# Side-chain changes in a nanobody designed against a Comamonas thioredoxin family protein

The target was a thioredoxin family protein from Comamonas.

Target sequence: MSMGTRPGTTLWQPITDCADLQTRLPSAPTALVLWGGTHCGVCQAIAPRLAAMAAEHFPQLPLLYVDCQATPAACAQYGVFTLPVLRLYVNGHSALEYARAFGVAQVQQEVAAVLARLAALED

Starting nanobody, numbered sequentially along the chain: QVQLVESGGGLVQAGGSLRLSCAASGITLSDYGNAWYRQDPGKQRALVARILSDGNIYYDDSVKGRFTISRDNAKNTVHLQMNSLKPEDTAVYYCNAFLVDELRGYWGQGTQVTVSS

Structure prediction before any mutation:
Amino acid sequence: MSMGTRPGTTLWQPITDCADLQTRLPSAPTALVLWGGTHCGVCQAIAPRLAAMAAEHFPQLPLLYVDCQATPAACAQYGVFTLPVLRLYVNGHSALEYARAFGVAQVQQEVAAVLARLAALED
Amino acid sequence: QVQLVESGGGLVQAGGSLRLSCAASGITLSDYGNAWYRQDPGKQRALVARILSDGNIYYDDSVKGRFTISRDNAKNTVHLQMNSLKPEDTAVYYCNAFLVDELRGYWGQGTQVTVSS
């Protein structure tokens, strides 16, 4: 079953090449990246909940998914040693990071705060 | 007071070159991610090139192989070398400095680049 992958910025887009990730992060103003894996039950449980939250609250935020078993270079290059890891990138730099245990409500609140501050800078 | 001042824009024939410069005061550019953006009339600013604080560089596909971003830490400047210019490169170019740890960014006033055919 597909993890809700559809064309667009509000569904998880799979990253299958580390070079693609290295290009996309500095080119996007913001991006939310989830590192997970097929054999990570916590990753499989939280991914659809994060996508639903982001579709409702942050429809323009790109959602990128890295399967560390399928694309191990994308995890090693970004220092991801345990799963899950979730990061919000801003202009190619990590602004928020969550590892192992975190809640969707916490992520929503903190991402919203960062995006609001970025919007205020654009006046 | 932080100030970014762009220079080096102007009118140039297609196929020509320009070198844009951005001089910073009040901050040390190497502590920031630095970028050049362009703005077409009625549009939002679009990323042209970025040099991250760790030295990684990104170029928009439309300028790869033609433009080069660089930083001169001794002079506290960032540059955009623009070669093989096309009429489509006509825009106002802005220098940007962004520090993710503080979510703080600065913009210059912009410099006009006009490429005639």

All structures and binding outcomes described here were computed predictions, not measurements.

## S53T

The S53T change in CDR2 was predicted to boost binding. The starting nanobody could not be placed reliably on the target, whereas Thr53 formed hydrogen bonds, including one through its backbone, with His93 on a target strand. Threonine keeps serine's hydroxyl, and its branching may have steadied the local backbone. This variant became the parent sequence.

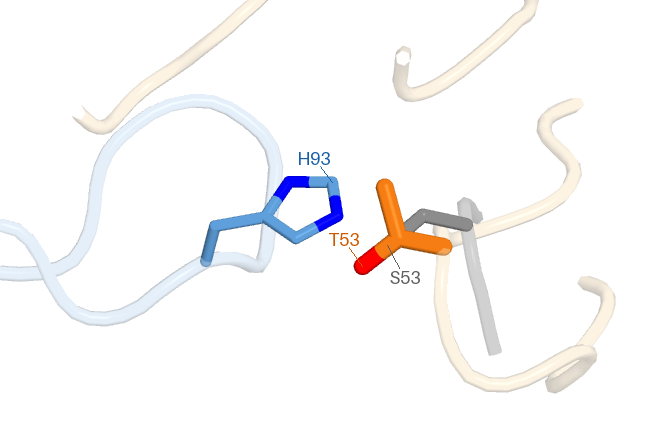
S53T beside target His93, with the old side chain gray, the new one orange and target residues blue, as in all close-ups. Only one of the repeated predictions is pictured each time, with dashes for its possible hydrogen bonds; the text follows the consensus of the predictions, so the two can differ.

## F98T, E102Y and R104F

The interface after F98T, E102Y and R104F, all in CDR3, was predicted to be far less stable. In the parent, Phe98 had rested against target Val90, Asn91 and Leu118, the Glu102 backbone had bonded to target Arg117, and Arg104 had grazed target Leu121. No dependable complex remained. Threonine would cover less of that largely hydrophobic patch, but its effect was not isolated.

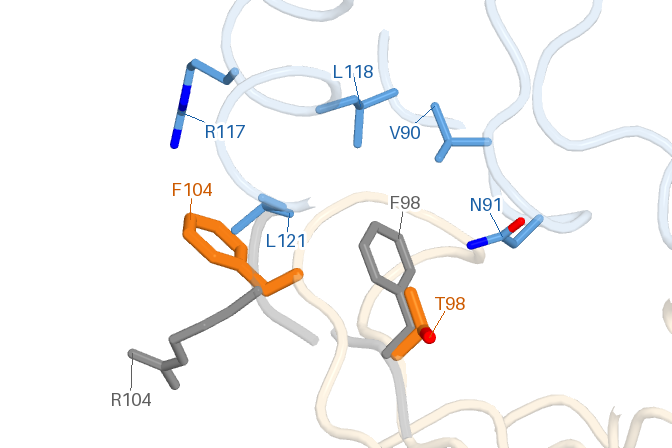
F98T and R104F overlaid on the parent's pose, near target Val90, Asn91, Arg117, Leu118 and Leu121.

## E102Y

The E102Y variant lost much of its predicted affinity, so this change alone could account for the preceding result. The binder's position became uncertain. Since tyrosine could in principle keep the backbone hydrogen bond to target Arg117, the contacts did not explain the loss. Glutamate's charge may have suited the nearby arginine, or the ring may have disturbed CDR3.

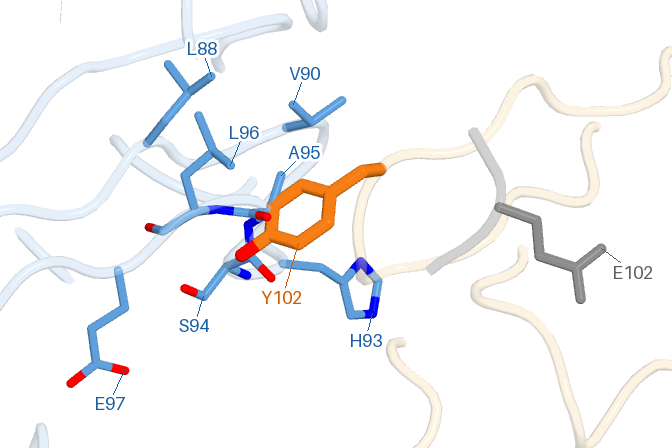
E102Y overlaid on the parent's pose, near target Leu88, Val90 and His93 to Glu97.

## R50Y, L52I and F98W

Together, R50Y, L52I and F98W appeared to compromise binding severely, and the model settled on no binding mode. Arg50 had hydrogen-bonded to the backbone of target Pro26 and lain against target Asn91, while Leu52 had covered target Gly92 and His93. With Phe98 also enlarged, every change reshaped a contact around the same target loop, and none could be singled out.

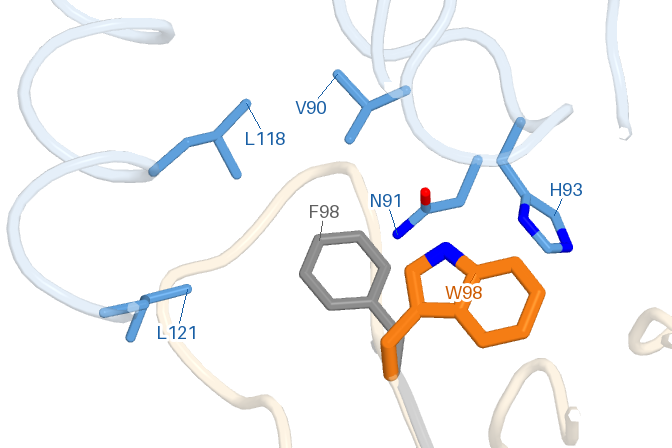
F98W overlaid on the parent's pose, near target Val90, Asn91, His93, Leu118 and Leu121.

## R50Y

With R50Y alone, the modelled interface was far less stable, and the complex was again unresolved. Arginine's long, flexible side chain can donate hydrogen bonds to an exposed carbonyl, such as that of Pro26 in a target helix. A rigid tyrosine probably could not do so while also fitting against target Asn91.

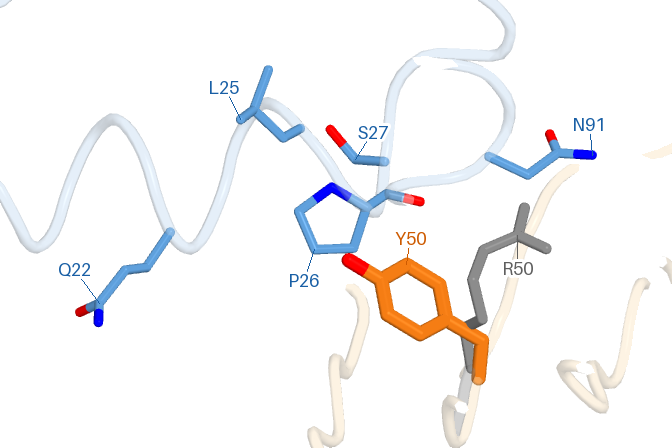
R50Y overlaid on the parent's pose, near target Gln22, Leu25, Pro26, Ser27 and Asn91.

## R50N, L52Y and R104I

The variant carrying R50N, L52Y and R104I dropped sharply in predicted affinity and had no trustworthy placement. Asparagine was probably too short to reach target Pro26, and tyrosine may have crowded target Gly92 and His93. Arg104 had only brushed target Leu121. The individual effects could not be separated.

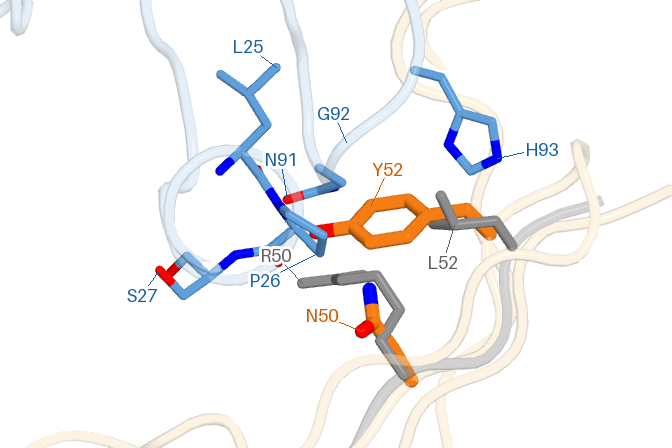
L52Y and R50N overlaid on the parent's pose, near target Leu25 to Ser27 and Asn91 to His93.

## G105R

In the predictions, G105R in CDR3 boosted binding greatly. Gly105 had hardly reached target Leu121. Arg105 lay against that leucine, hydrogen-bonded to its backbone and formed a salt bridge with target Glu122. Arginine suits such a helix end, offering a hydrocarbon stem for the leucine and a positive tip for the carbonyl and carboxylate.

Elsewhere, binder Leu47 lost contact with target Ser27, and Thr53 kept its backbone hydrogen bond to target His93 but lost the other. G105R was carried into the parent sequence.

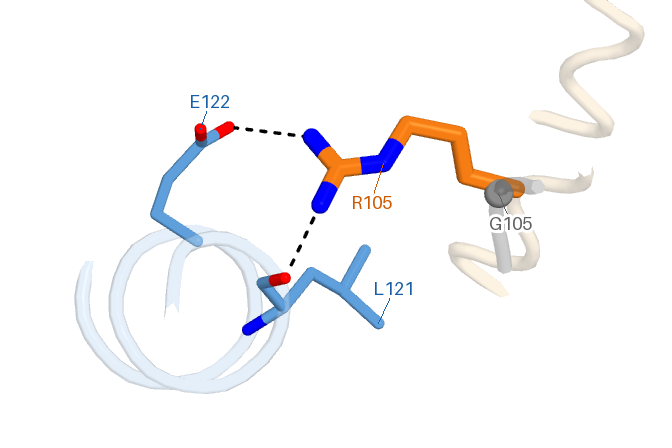
G105R beside target Leu121 and Glu122.

## G33R

The computed interface after G33R in CDR1 was far less stable. Gly33 had sat at the edge of contact with target His93, and with arginine no reliable complex emerged. The site may have had little room for a side chain, or may have needed glycine's backbone freedom.

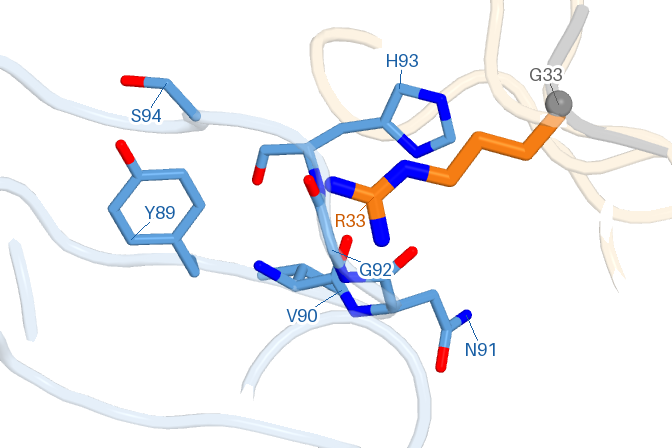
G33R overlaid on the parent's pose, near target Tyr89 to Ser94.

## D54N and N56I

The D54N and N56I variant gained predicted affinity. Neither original CDR2 residue had touched the target consistently, and Asn54 did not either, but Ile56 lightly contacted target Gln22 and Pro26. A little more nonpolar surface against this helix may have helped, although removing the charge at binder position 54 could also have contributed. Both changes entered the parent sequence.

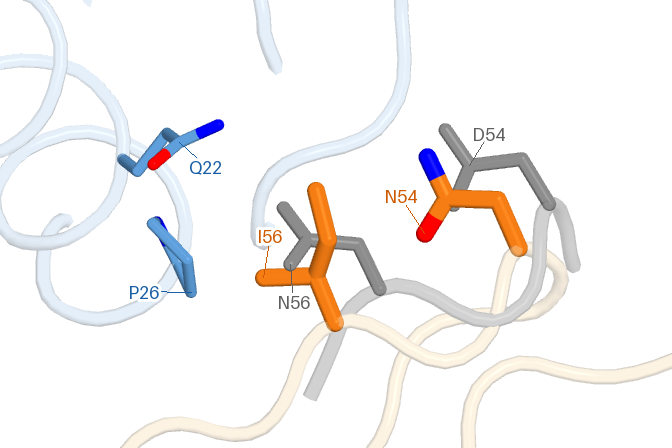
N56I and D54N, shown with target Gln22 and Pro26.

## F98Y and R105D

The combination of F98Y and R105D appeared to weaken binding greatly, leaving the modelled orientation in doubt. Aspartate would replace Arg105's salt bridge with a like charge near target Glu122 and give up its reach to target Leu121. Tyrosine would add a hydroxyl near target Val90, Asn91 and Leu118. Either could have been responsible.

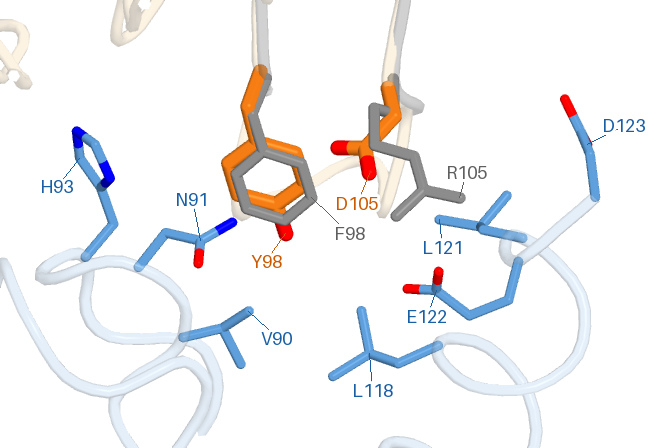
R105D and F98Y overlaid on the parent's pose, near target Val90, Asn91, His93, Leu118 and Leu121 to Asp123.

## R50L, E102Y and L103E

After R50L, E102Y and L103E, the interface was predicted to be much less stable, and no convincing complex formed. Leucine could not supply the hydrogen bonds that Arg50 now made to target Pro26 and Asn91. Leu103 had nestled against Val114 and Arg117 on a target helix, where glutamate would offer less hydrophobic surface. E102Y, already unfavorable alone, further obscured the cause.

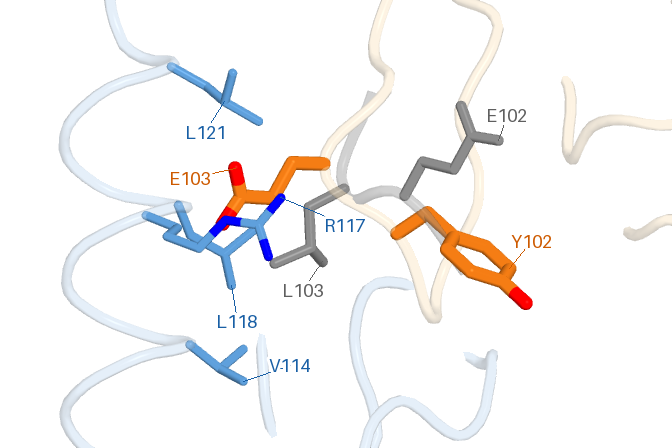
E102Y and L103E overlaid on the parent's pose, near target Val114, Arg117, Leu118 and Leu121.

## G33N, R50Q and L103I

The G33N, R50Q and L103I variant lost much of its computed affinity and could not be positioned with confidence. Asparagine added bulk near target His93, glutamine shortened the reach toward target Pro26, and isoleucine moved the branch point facing target Val114 and Arg117. In this company, the tolerance for the conservative L103I remained unknown.

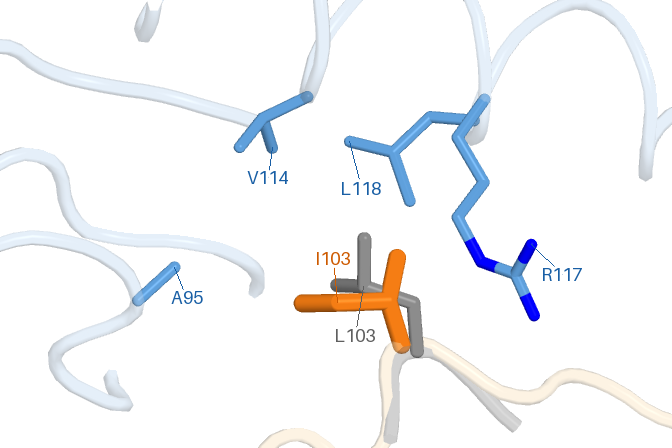
L103I beside target Ala95, Val114, Arg117 and Leu118.

## R50Q, Y58H and R105Y

Combining R50Q, Y58H and R105Y was predicted to compromise binding severely, with no well-defined complex. Tyr58 in CDR2 had spread across target Thr23, Pro26 and Ser27, a helical surface that the smaller histidine would probably cover less well. The arginines facing target Pro26 and Glu122 were replaced too, so no single cause could be assigned.

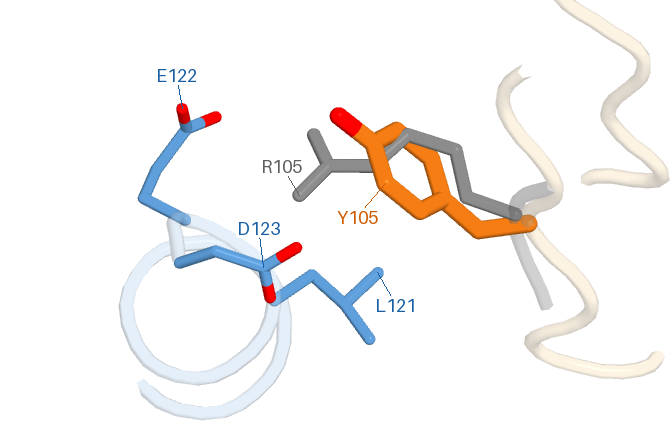
R105Y overlaid on the parent's pose, near target Leu121, Glu122 and Asp123.

## R50S

The modelled interface after R50S was far less stable, and the binder's placement was uncertain. Serine was presumably too short to bridge target Pro26 and Asn91. Since both a small and a bulky replacement were unfavorable alone, the position seemed to need arginine's combination of length, charge and hydrogen-bond donors.

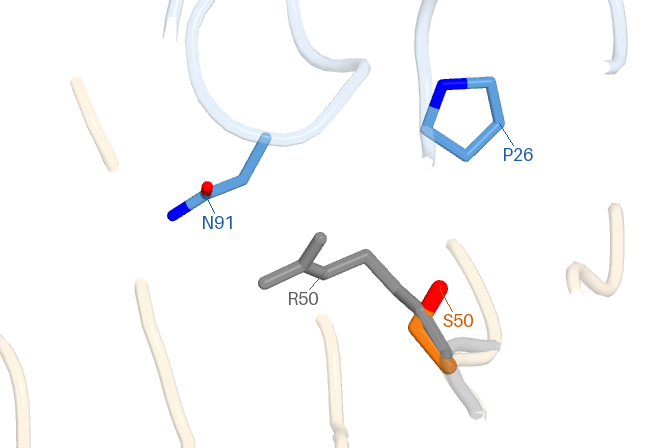
R50S overlaid on the parent's pose, near target Pro26 and Asn91.

## L29F, T53L and R105G

The L29F, T53L and R105G variant lost predicted affinity, though it retained a defined complex. Binder position 29 made no lasting target contact with either residue. Leu53, like Thr53, lay against target His93 and kept the backbone hydrogen bond. Gly105 only skimmed target Leu121, without the hydrogen bond or the salt bridge to target Glu122. This reversal of an earlier gain was the likeliest cause.

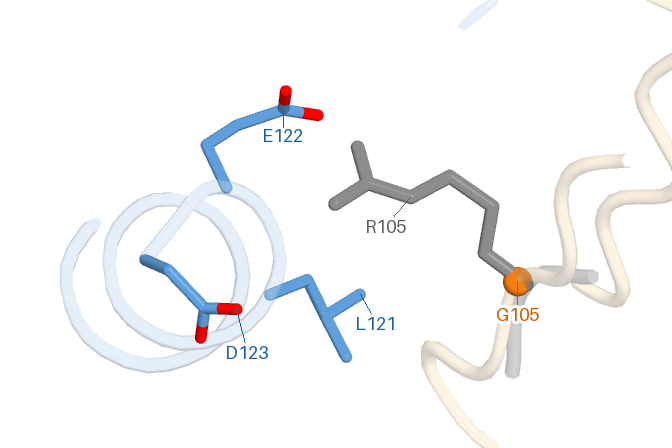
R105G beside target Leu121, Glu122 and Asp123.

## T53L and V100Q

Paired, T53L and V100Q appeared to compromise binding greatly, and the prediction gave no dependable arrangement. Val100 in CDR3 had fitted against His93 and Ala95 on the target strand. Because Leu53 had kept its contacts in the preceding variant, suspicion fell on glutamine, which is longer and more polar than valine, although it was not tested alone.

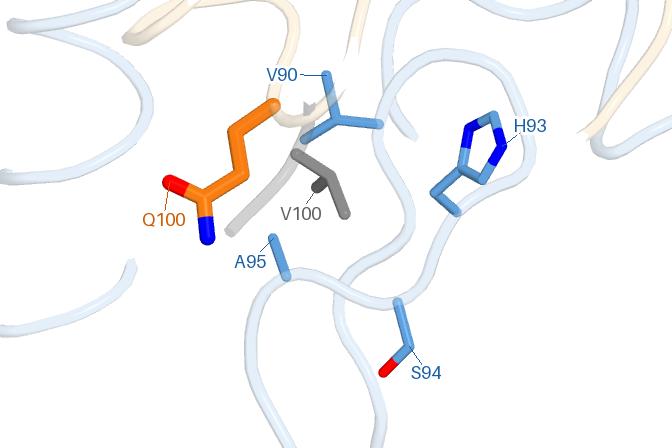
V100Q overlaid on the parent's pose, near target Val90, His93, Ser94 and Ala95.

## G33P

The interface after G33P was predicted to be far less stable, with no secure placement. Gly33's faint contact with target His93 hardly explained so large an effect. Proline, like arginine, adds bulk and restricts the backbone relative to glycine, so either constraint could have mattered.

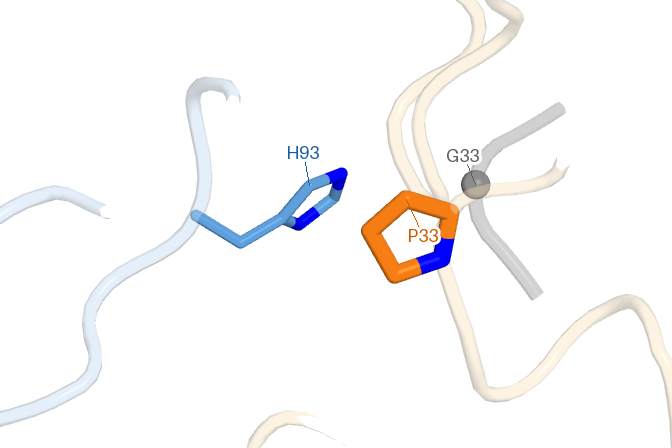
G33P beside target His93.

## E102Y with Arg105, Asn54 and Ile56

Introduced into the updated parent sequence, E102Y again cost much of the predicted affinity. The complex containing Glu102's backbone bond to target Arg117 was no longer reliably recovered. The intervening gains had not made tyrosine tolerable, and the reason remained unclear.

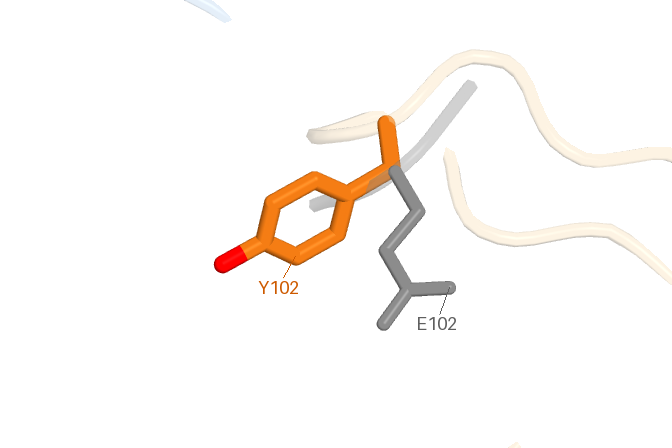
E102Y overlaid on the parent's pose, with no target residue close enough to be drawn.

## T28I, N34V and D101E

Together, T28I and N34V in CDR1 and D101E in CDR3 were predicted to boost binding. None of these positions engaged the target consistently before or after, and Arg50 lost its hydrogen bond to target Asn91, so the contacts did not explain the gain. An indirect effect on loop shape was possible. All three changes were kept.

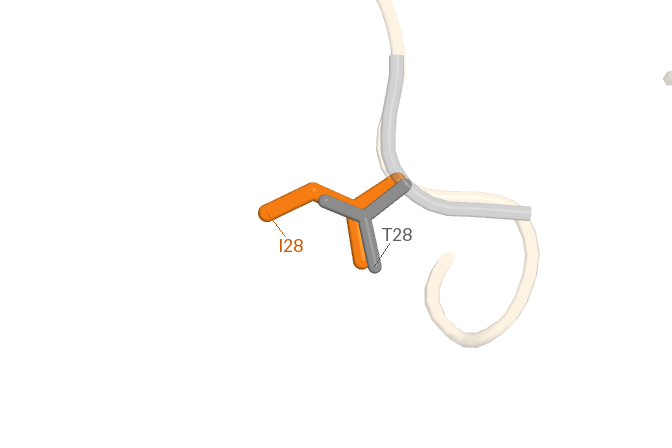
T28I, with no target residue close enough to be drawn.

## The resulting design and the target's preferences

The best design combined T28I, N34V, S53T, D54N, N56I, D101E and G105R. It had a confidently modelled interface and was predicted to bind far better than the starting nanobody.

Final sequence: QVQLVESGGGLVQAGGSLRLSCAASGIILSDYGVAWYRQDPGKQRALVARILTNGIIYYDDSVKGRFTISRDNAKNTVHLQMNSLKPEDTAVYYCNAFLVEELRRYWGQGTQVTVSS

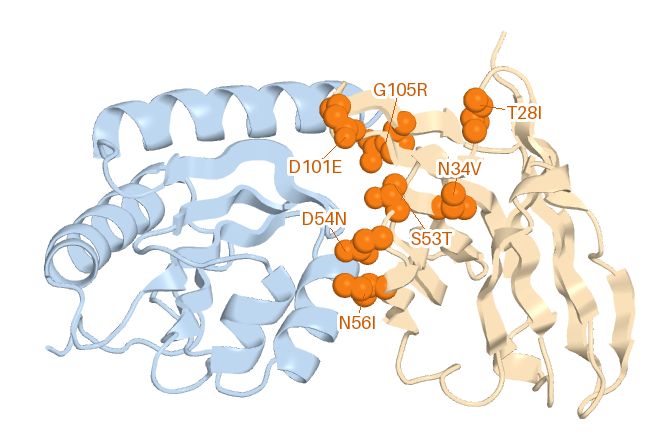
The final complex, with the target pale blue, the binder pale orange and side chains that differ from the start as orange spheres.

The predictions favored a binder that straddled the target's Val90 to Ala95 segment and the helices beside it. In CDR2, they favored arginine at position 50 to reach the backbone of target Pro26, and threonine over serine at 53 against target His93. Leu52 and Tyr58 supplied aliphatic and aromatic cover around target Pro26, though neither was changed alone.

In CDR3, the favored design placed hydrophobic side chains on a largely nonpolar surface: Phe98 against target Val90, Asn91 and Leu118, Val100 against target His93 and Ala95, and Leu103 against target Val114 and Arg117. These preferences likewise rested on contacts and combined changes. Arginine at 105 was directly supported and kept its hold on target Leu121, although the salt bridge to target Glu122 was not evident in the final model.

The predictions argued most clearly against replacing the binder's Arg50, putting arginine or proline in place of Gly33, or exchanging Glu102 for tyrosine. More tentatively, they disfavored polar residues at binder positions 98, 100 and 103, and a negative charge facing target Glu122.